Q: The target is an EthD domain-containing protein, with this sequence: MARTIMMVFTNPRSAEQEAEYNAWYNQVHLKELLDVPGVVAATRYRVAEGAGTTEPSHRYVALYEVEGEPAAVFGALATRTADMSMSPALDTEGAQVVFWEAIDGGSLSR

The starting minibinder has this sequence: SSKREEARELLRELQRFFLKFQRLVSELLRLVPDDPELRRRVKELQRRFGEYFAEAFEIIARFERAQ

Predicted complex (target, then binder):
Amino acid sequence: MARTIMMVFTNPRSAEQEAEYNAWYNQVHLKELLDVPGVVAATRYRVAEGAGTTEPSHRYVALYEVEGEPAAVFGALATRTADMSMSPALDTEGAQVVFWEAIDGGSLSR
Amino acid sequence: SSKREEARELLRELQRFFLKFQRLVSELLRLVPDDPELRRRVKELQRRFGEYFAEAFEIIARFERAQ
Repeated sequence: MARTIMMVFTNPRSAEQEAEYNAWYNQVHLKELLDVPGVVAATRYRVAEGAGTTEPSHRYVALYEVEGEPAAVFGALATRTADMSMSPALDTEGAQVVFWEAIDGGSLSR
Repeated sequence: SSKREEARELLRELQRFFLKFQRLVSELLRLVPDDPELRRRVKELQRRFGEYFAEAFEIIARFERAQ
């Protein structure tokens, strides 16, 4: 019942490579992440134009729904990176990975 | 506790190191000539390093939870 998510904040390496970065992410990378044990869903977002007055550190985030312990999921990811097709258009070192856990009573809907 | 906070800092450092390592491997693979044997060796190194990262991450995470 409690659901954990992993948010991966990224940027393309350059503006020139942004289209290549997005195409690779959507067409290749999300599927590779779904093959990691514990990753069950993936959705990408970008910074919405006109929505913020603060300069964000990343323009894109991939939200993964995960099952299992965060450390185990990240470890499984780490052991599989050699089998992934990593794009040169991704700013890999600049990525930030954060795990979030649901809070009891922290969900409402209309 | 201060030990729990230190463990959290180590996990963050380990994650940053992992990401830097992945970038460096990507750079190495881009600079390597089209040599299937050399590329295979680099990929194998990356895989083994990933296993070591996973183990280190689990050890520190388990310690942090026990605090």

A: All structures and binding outcomes here are predictions, with no experimental measurements behind them.

Q: What happens on changing the binder's glutamate 58 to tryptophan?

A: The change is predicted to be harmless but no help, so the parent sequence stays. Glu58, on the binder's second helix, only grazes the target's Ala71. Tryptophan offers far more nonpolar surface, yet it finds no lasting partner on the target.

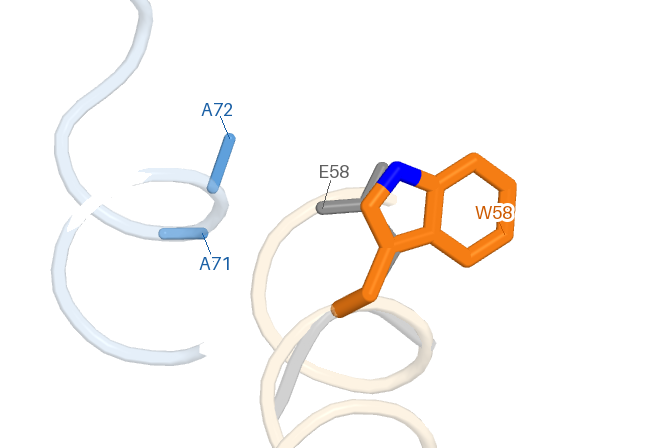
Glutamate 58 to tryptophan near target Ala71 and Ala72, with the old side chain gray, the new one orange and target residues blue. These views use one predicted model apiece and draw its polar contacts as dashes; the description keeps to bonds found in a majority of the models.

Q: And glutamate 58 to lysine?

A: Predicted affinity is about the same, and the change is not kept. Lys58 makes no consistent contact with the target, which suggests that the charge at this position matters little.

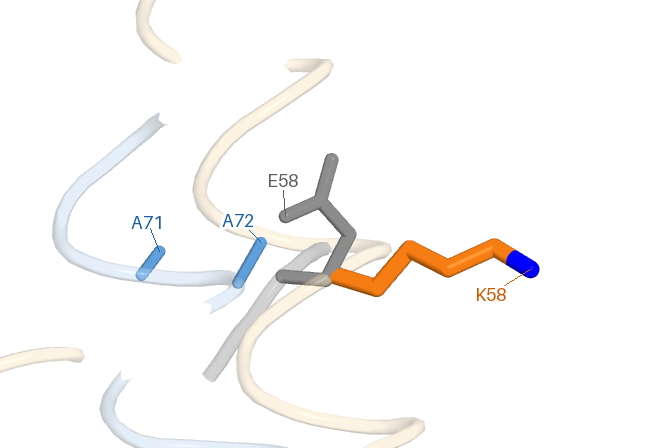
Glutamate 58 to lysine, with target Ala71 and Ala72.

Q: How does a mutant with leucine 19 to tyrosine and glutamine 46 to threonine fare?

A: The pair is expected to hurt and is dropped. In the parent sequence, Leu19 on the first helix rests against target Ala95, and Gln46 on the second lies against target Ala82. The mutant cannot be placed reliably on the target, so its contacts are unknown, and neither change can be blamed alone.

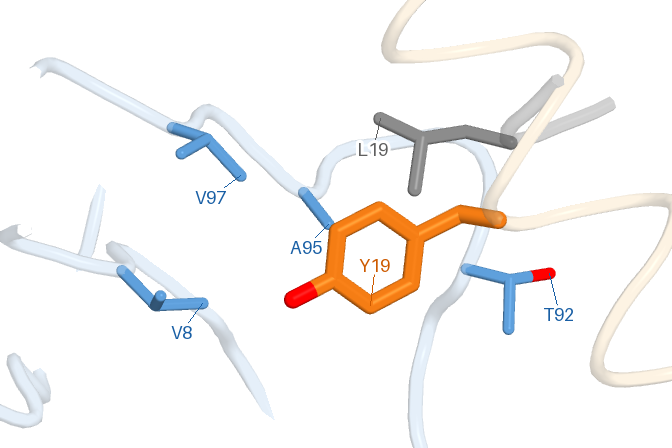
Leucine 19 to tyrosine, with target Val8, Thr92, Ala95 and Val97.

Q: What about serine 26 to isoleucine with glutamine 46 to alanine?

A: Predicted affinity decreases, so the parent sequence stands. Ser26, on the first helix, just brushes target Met86, while alanine removes most of the side chain that meets target Ala82. How this mutant sits on the target is uncertain, and either change or both could be responsible.

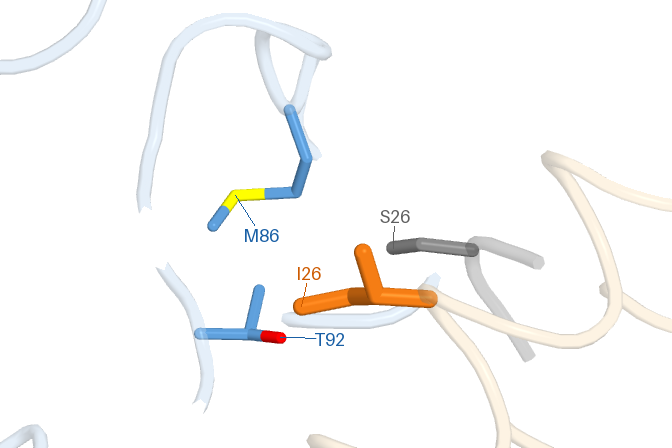
Serine 26 to isoleucine, with target Met86 and Thr92.

Q: What does leucine 19 to phenylalanine do?

A: It is predicted to boost binding, and this mutant becomes the parent sequence. Where leucine meets only target Ala95, Phe19 also reaches target Phe74 and Val97. The larger ring probably covers this hydrophobic patch more fully. That appears to outweigh what is lost nearby: the contact of binder Phe18 with target Phe74, and the hydrogen bond from binder Gln22 to target Thr81.

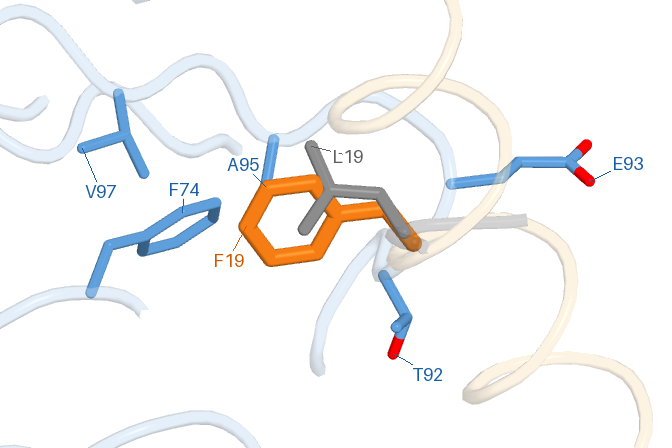
Leucine 19 to phenylalanine, with target Phe74, Thr92, Glu93, Ala95 and Val97.

Q: With Phe19 in place, what comes of lysine 43 to arginine?

A: Expected binding is essentially unchanged, and lysine stays. Lys43, on the second helix, donates a hydrogen bond to the backbone of target Ala82, whereas arginine only skims target Ala82 and Met84. That particular hydrogen bond seems dispensable, at least when the positive charge remains.

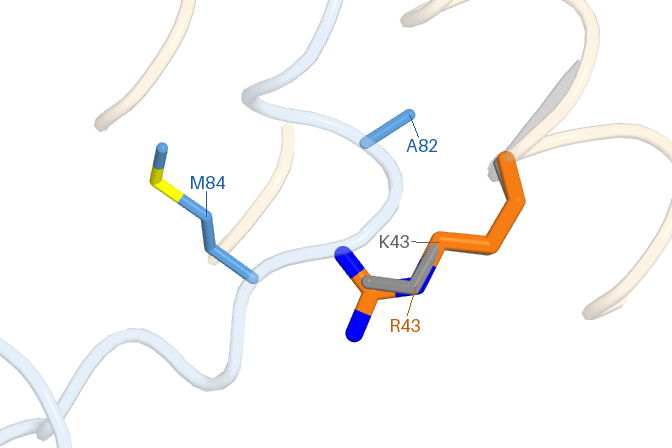
Lysine 43 to arginine, with target Ala82 and Met84.

Q: How about phenylalanine 57 to tyrosine together with arginine 65 to lysine?

A: Together they are predicted to be harmless, with no gain, and neither is kept. Both lie on the second helix. Tyr57 sits against target Ala71 and Phe74 just as phenylalanine does. Lys65 forms a salt bridge with target Glu69, where arginine has no regular partner, but the new pairing brings no evident net benefit.

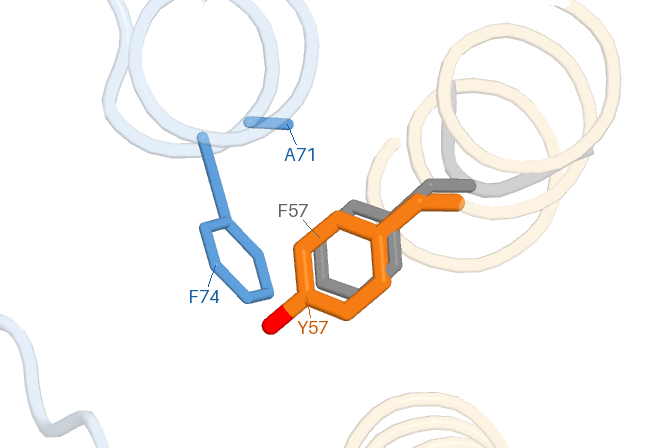
Phenylalanine 57 to tyrosine in the double mutant, with target Ala71 and Phe74.

Q: And phenylalanine 57 to tyrosine alone?

A: Predicted affinity holds level, so Phe57 remains. Either ring lies against target Ala71 and Phe74, suggesting that the ring makes the contact and the added hydroxyl is merely tolerated.

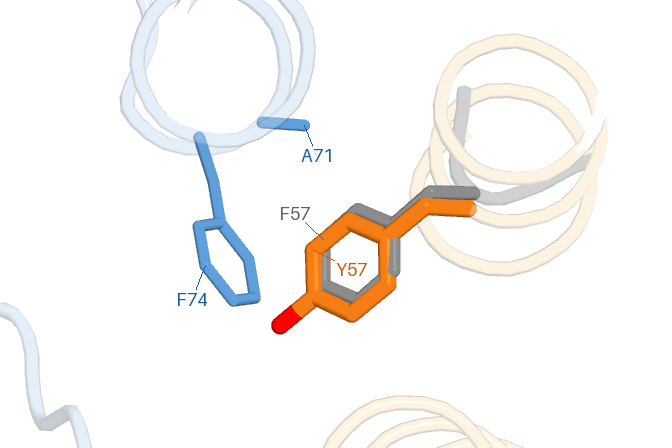
Phenylalanine 57 to tyrosine, with target Ala71 and Phe74.

Q: What is the effect of glutamine 46 to phenylalanine?

A: It is predicted to be very harmful and is discarded. The ring makes only glancing contact with target Ala82, against which glutamine fits closely, and the interface rearranges. Binder Phe18, Phe21 and Gln22 gain contacts with target Phe74, Thr81 and Met86, respectively. However, binder Gln15 loses both its hydrogen bond and its packing with target Val97, and binder Phe19 leaves target Phe74. The lost interactions seem to be worth more than the new ones.

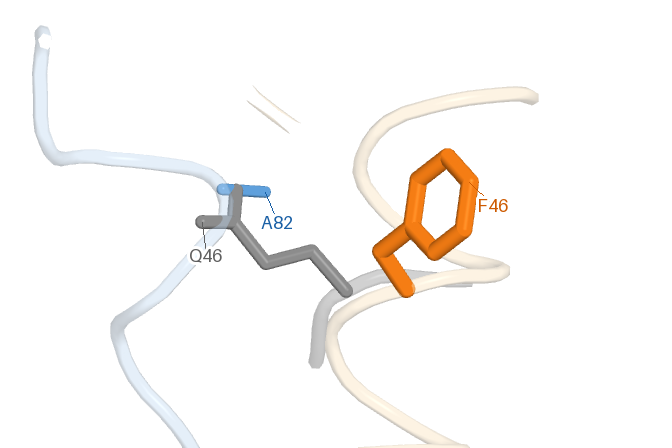
Glutamine 46 to phenylalanine beside target Ala82, with the old binder laid onto the new pose.

Q: What about glutamine 15 to glutamate?

A: This change is predicted to diminish binding, so it is not adopted. Gln15, on the first helix, lies against target Phe74 and Val97 and hydrogen bonds to the Val97 backbone. Glutamate keeps all of this, and binder Phe18 even regains target Phe74, so the contacts do not explain the decline. One possibility is the cost of drawing a charged group out of water to sit beside nonpolar residues.

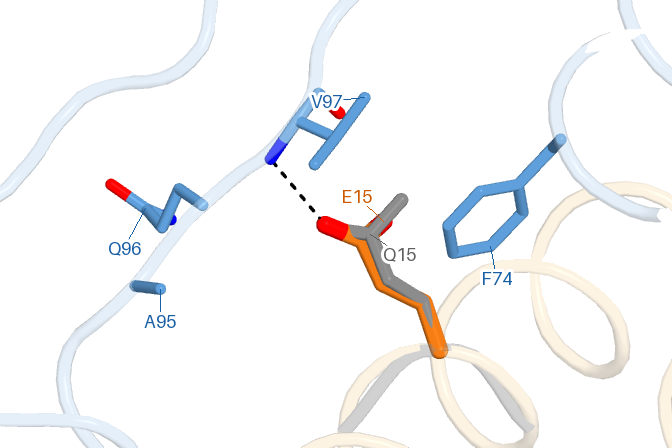
Glutamine 15 to glutamate, with target Phe74, Ala95, Gln96 and Val97.

Q: How does phenylalanine 19 to tryptophan do alongside phenylalanine 57 to valine?

A: Predicted affinity decreases, and both phenylalanines stay. Trp19 still meets target Phe74 and Val97 but trades Ala95 for Leu77. The smaller Val57 retains target Ala71 and loses Phe74. Binder Gln15 also gives up its hydrogen bond and packing with target Val97. Crowding by tryptophan and poorer coverage by valine are both plausible causes, and this mutant cannot separate them.

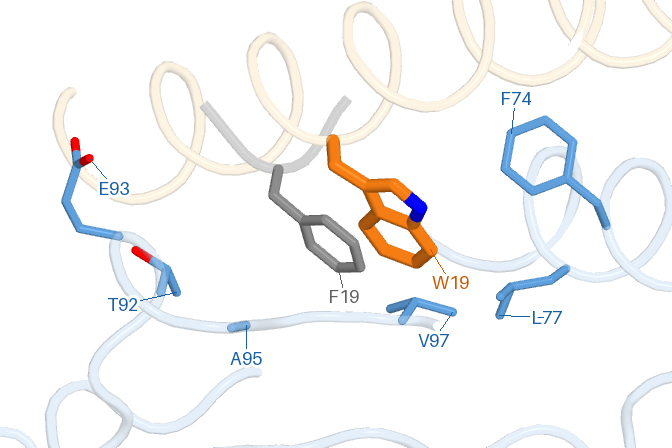
Phenylalanine 19 to tryptophan, with target Phe74, Leu77, Ala95 and Val97 among the residues drawn.

Q: What happens with glutamine 46 to methionine?

A: It is expected to hurt badly, and Gln46 is retained. Methionine touches target Thr81 as well as Ala82, and binder Gln22 picks up target Thr92, but binder Lys43 loses its hydrogen bond to the Ala82 backbone. That loss is a weak explanation, since the Arg43 mutant does without the same bond. Taken with the phenylalanine result, this suggests that position 46 favors glutamine's polar amide over a hydrophobic group.

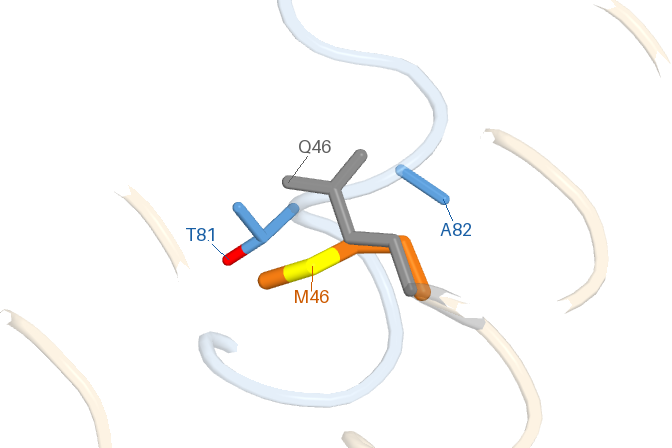
Glutamine 46 to methionine, with target Thr81 and Ala82.

Q: And phenylalanine 19 to lysine?

A: Predicted affinity decreases sharply, so the change is dropped. The ring that covers target Phe74, Ala95 and Val97 is gone, and no trustworthy arrangement of the complex emerges. A charged amine is probably a poor match for that nonpolar patch.

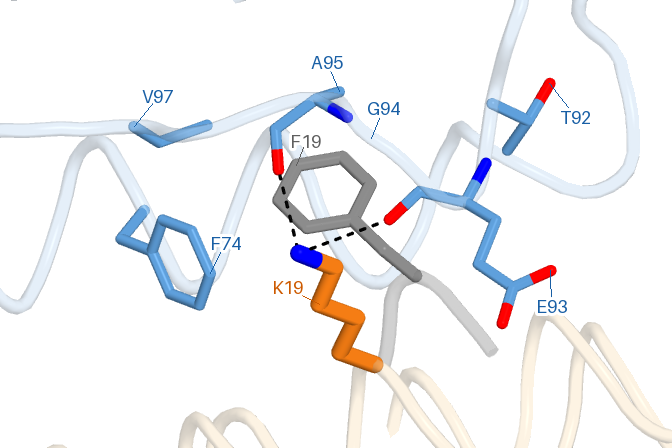
Phenylalanine 19 to lysine, with target residues including Phe74, Glu93, Ala95 and Val97.

Q: What does alanine 54 to threonine do?

A: This one is predicted to be strongly harmful, and alanine stays. Ala54, on the second helix, sits directly against target Gly75, and the mutant's position on the target is too uncertain to give contacts. Alanine facing glycine lets helices approach closely, so a branched threonine likely has too little room.

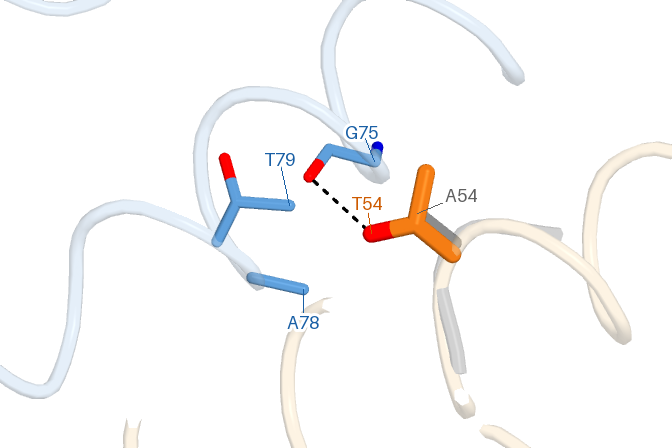
Alanine 54 to threonine, with target Gly75, Ala78 and Thr79.

Q: How about glutamine 15 to valine?

A: Valine is predicted to diminish binding greatly and is not kept. It still touches target Phe74, and binder Phe18 regains that residue too, but the packing and backbone hydrogen bond with target Val97 disappear. Glutamate preserves those interactions and costs less, which suggests that reaching Val97 with a hydrogen-bonding group matters.

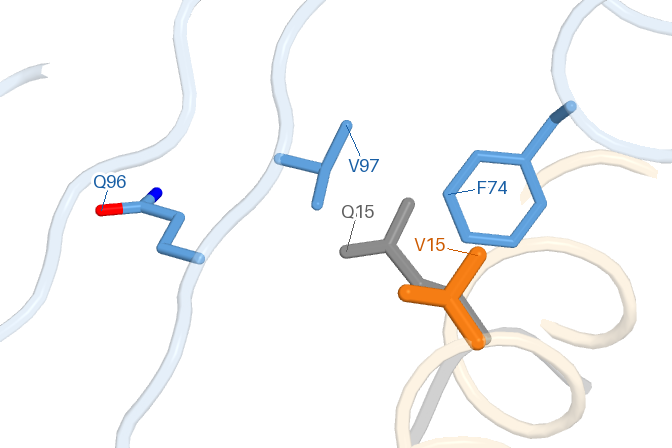
Glutamine 15 to valine, with target Phe74, Gln96 and Val97.

Q: What comes of glutamate 58 to isoleucine?

A: Predicted affinity increases, and Ile58 joins Phe19 in the parent sequence. Glutamate only brushes target Ala71 and Ala72, while isoleucine settles against both. One helical turn along, binder Arg62 now lies against target Glu69 and forms a salt bridge with it. Since tryptophan and lysine bring no gain in the starting sequence, removing the negative charge is probably not enough. A compact hydrophobic side chain seems to suit these alanines.

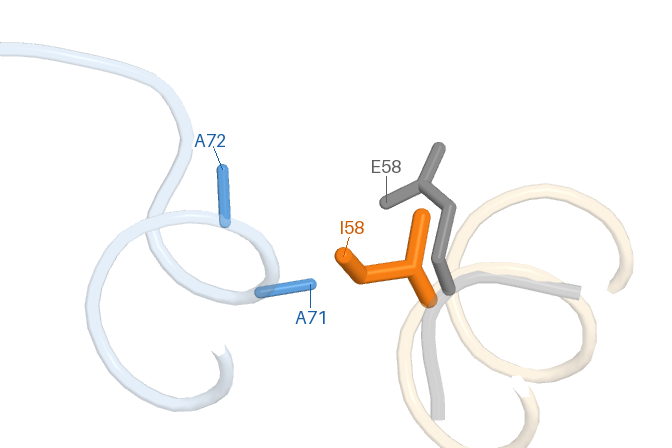
Glutamate 58 to isoleucine, with target Ala71 and Ala72.

Q: What about arginine 23 to glycine combined with arginine 30 to glutamine?

A: The combination is predicted to be helpful, and both changes enter the parent sequence. On the first helix, Arg23 lies against target Thr92 and Glu93 and forms a salt bridge with the latter, whereas glycine hardly reaches either. Gln30 meets target Pro88, where Arg30 has no stable contact. Elsewhere, binder Lys43 gains a hydrogen bond to the backbone of target Met84, and binder Glu27 loses a salt bridge with target Arg13. Shedding long, charged side chains may let the helix seat better, but neither change can be credited separately.

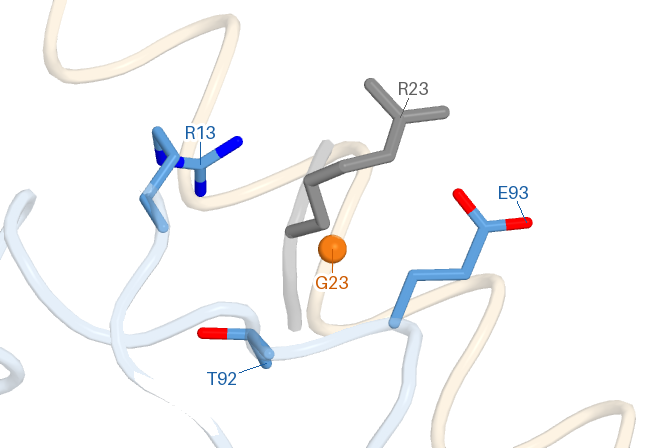
Arginine 23 to glycine, with target Arg13, Thr92 and Glu93.

Q: On this parent sequence, what does phenylalanine 57 to tyrosine do?

A: It is expected neither to help nor to hurt, and Phe57 stays. Tyrosine again keeps the contacts with target Ala71 and Phe74, so the rings appear interchangeable with Ile58 next door as well.

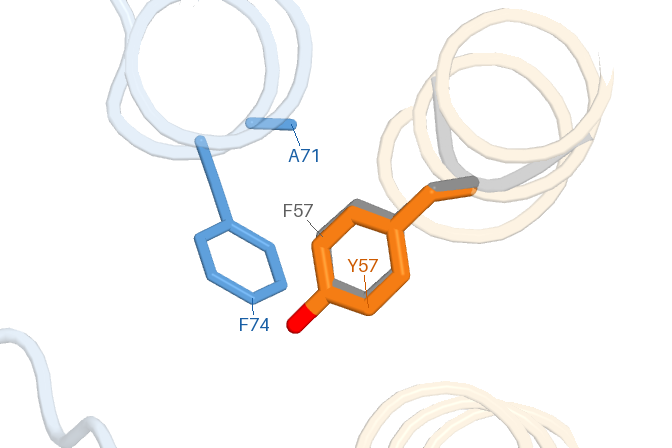
Phenylalanine 57 to tyrosine, shown beside target Ala71 and Phe74.

Q: And phenylalanine 17 to leucine?

A: The change is predicted to be harmless, but offers no advantage and is left out. Neither side chain at this first-helix position engages the target consistently. The neighboring binder Phe18 loses its contact with target Phe74, at no apparent cost.

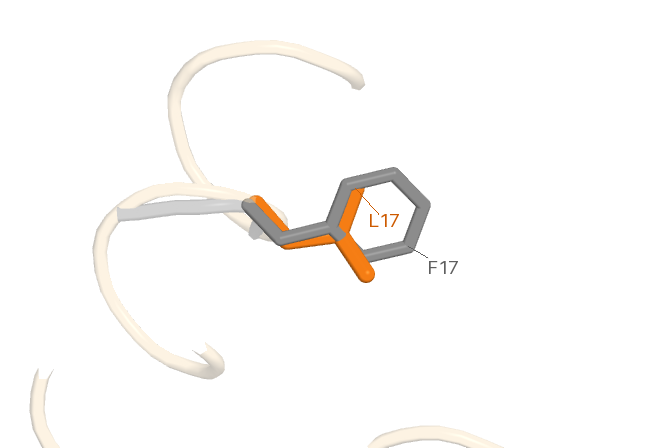
Phenylalanine 17 to leucine, with no target residue close enough to be drawn.

Q: Which sequence comes out best overall?

A: It carries leucine 19 to phenylalanine, arginine 23 to glycine, arginine 30 to glutamine and glutamate 58 to isoleucine. Its predicted binding is far better than that of the starting minibinder, and its interface is modelled with confidence.

The sequence is: SSKREEARELLRELQRFFFKFQGLVSELLQLVPDDPELRRRVKELQRRFGEYFAEAFIIIARFERAQ

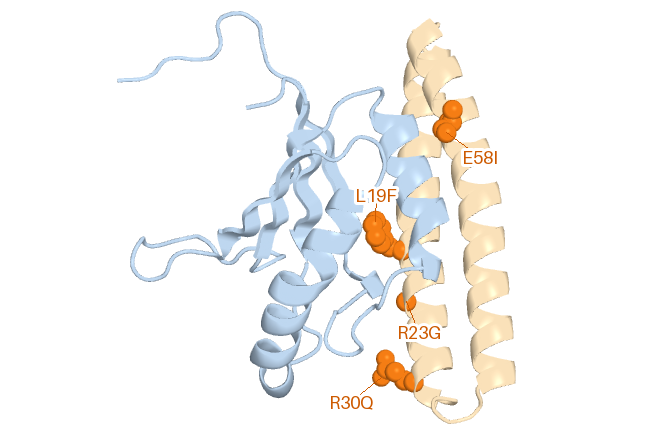
The whole final complex, with the target pale blue, the binder pale orange and the side chains that differ from the start as orange spheres.

Q: What does this target want from a binder?

A: The predictions favor well-fitted hydrophobic coverage around target Phe74. That means phenylalanine at binder position 19, spanning target Phe74, Ala95 and Val97, and phenylalanine or tyrosine at 57, against target Ala71 and Phe74. Isoleucine at 58 extends the coverage to target Ala72. Binder Phe18 and Phe53 also meet target Phe74 and Ala78 in the final model, though no mutant tests them directly.

The predictions also favor neutral glutamine at binder position 15, hydrogen bonding to the backbone of target Val97, glutamine at 46 beside target Thr81 and Ala82, and a small alanine at 54 opposite target Gly75. Binder Gly23 and Gln30 are favored as a pair. Salt bridges link binder Lys20 to target Glu93 and binder Arg62 to target Glu69, but gaining or losing a salt bridge is by itself a poor guide to the outcome here.

The changes to avoid, by these predictions, are lysine at binder position 19, a negative charge or a short nonpolar side chain at 15, large hydrophobic residues at 46, and added bulk at 54.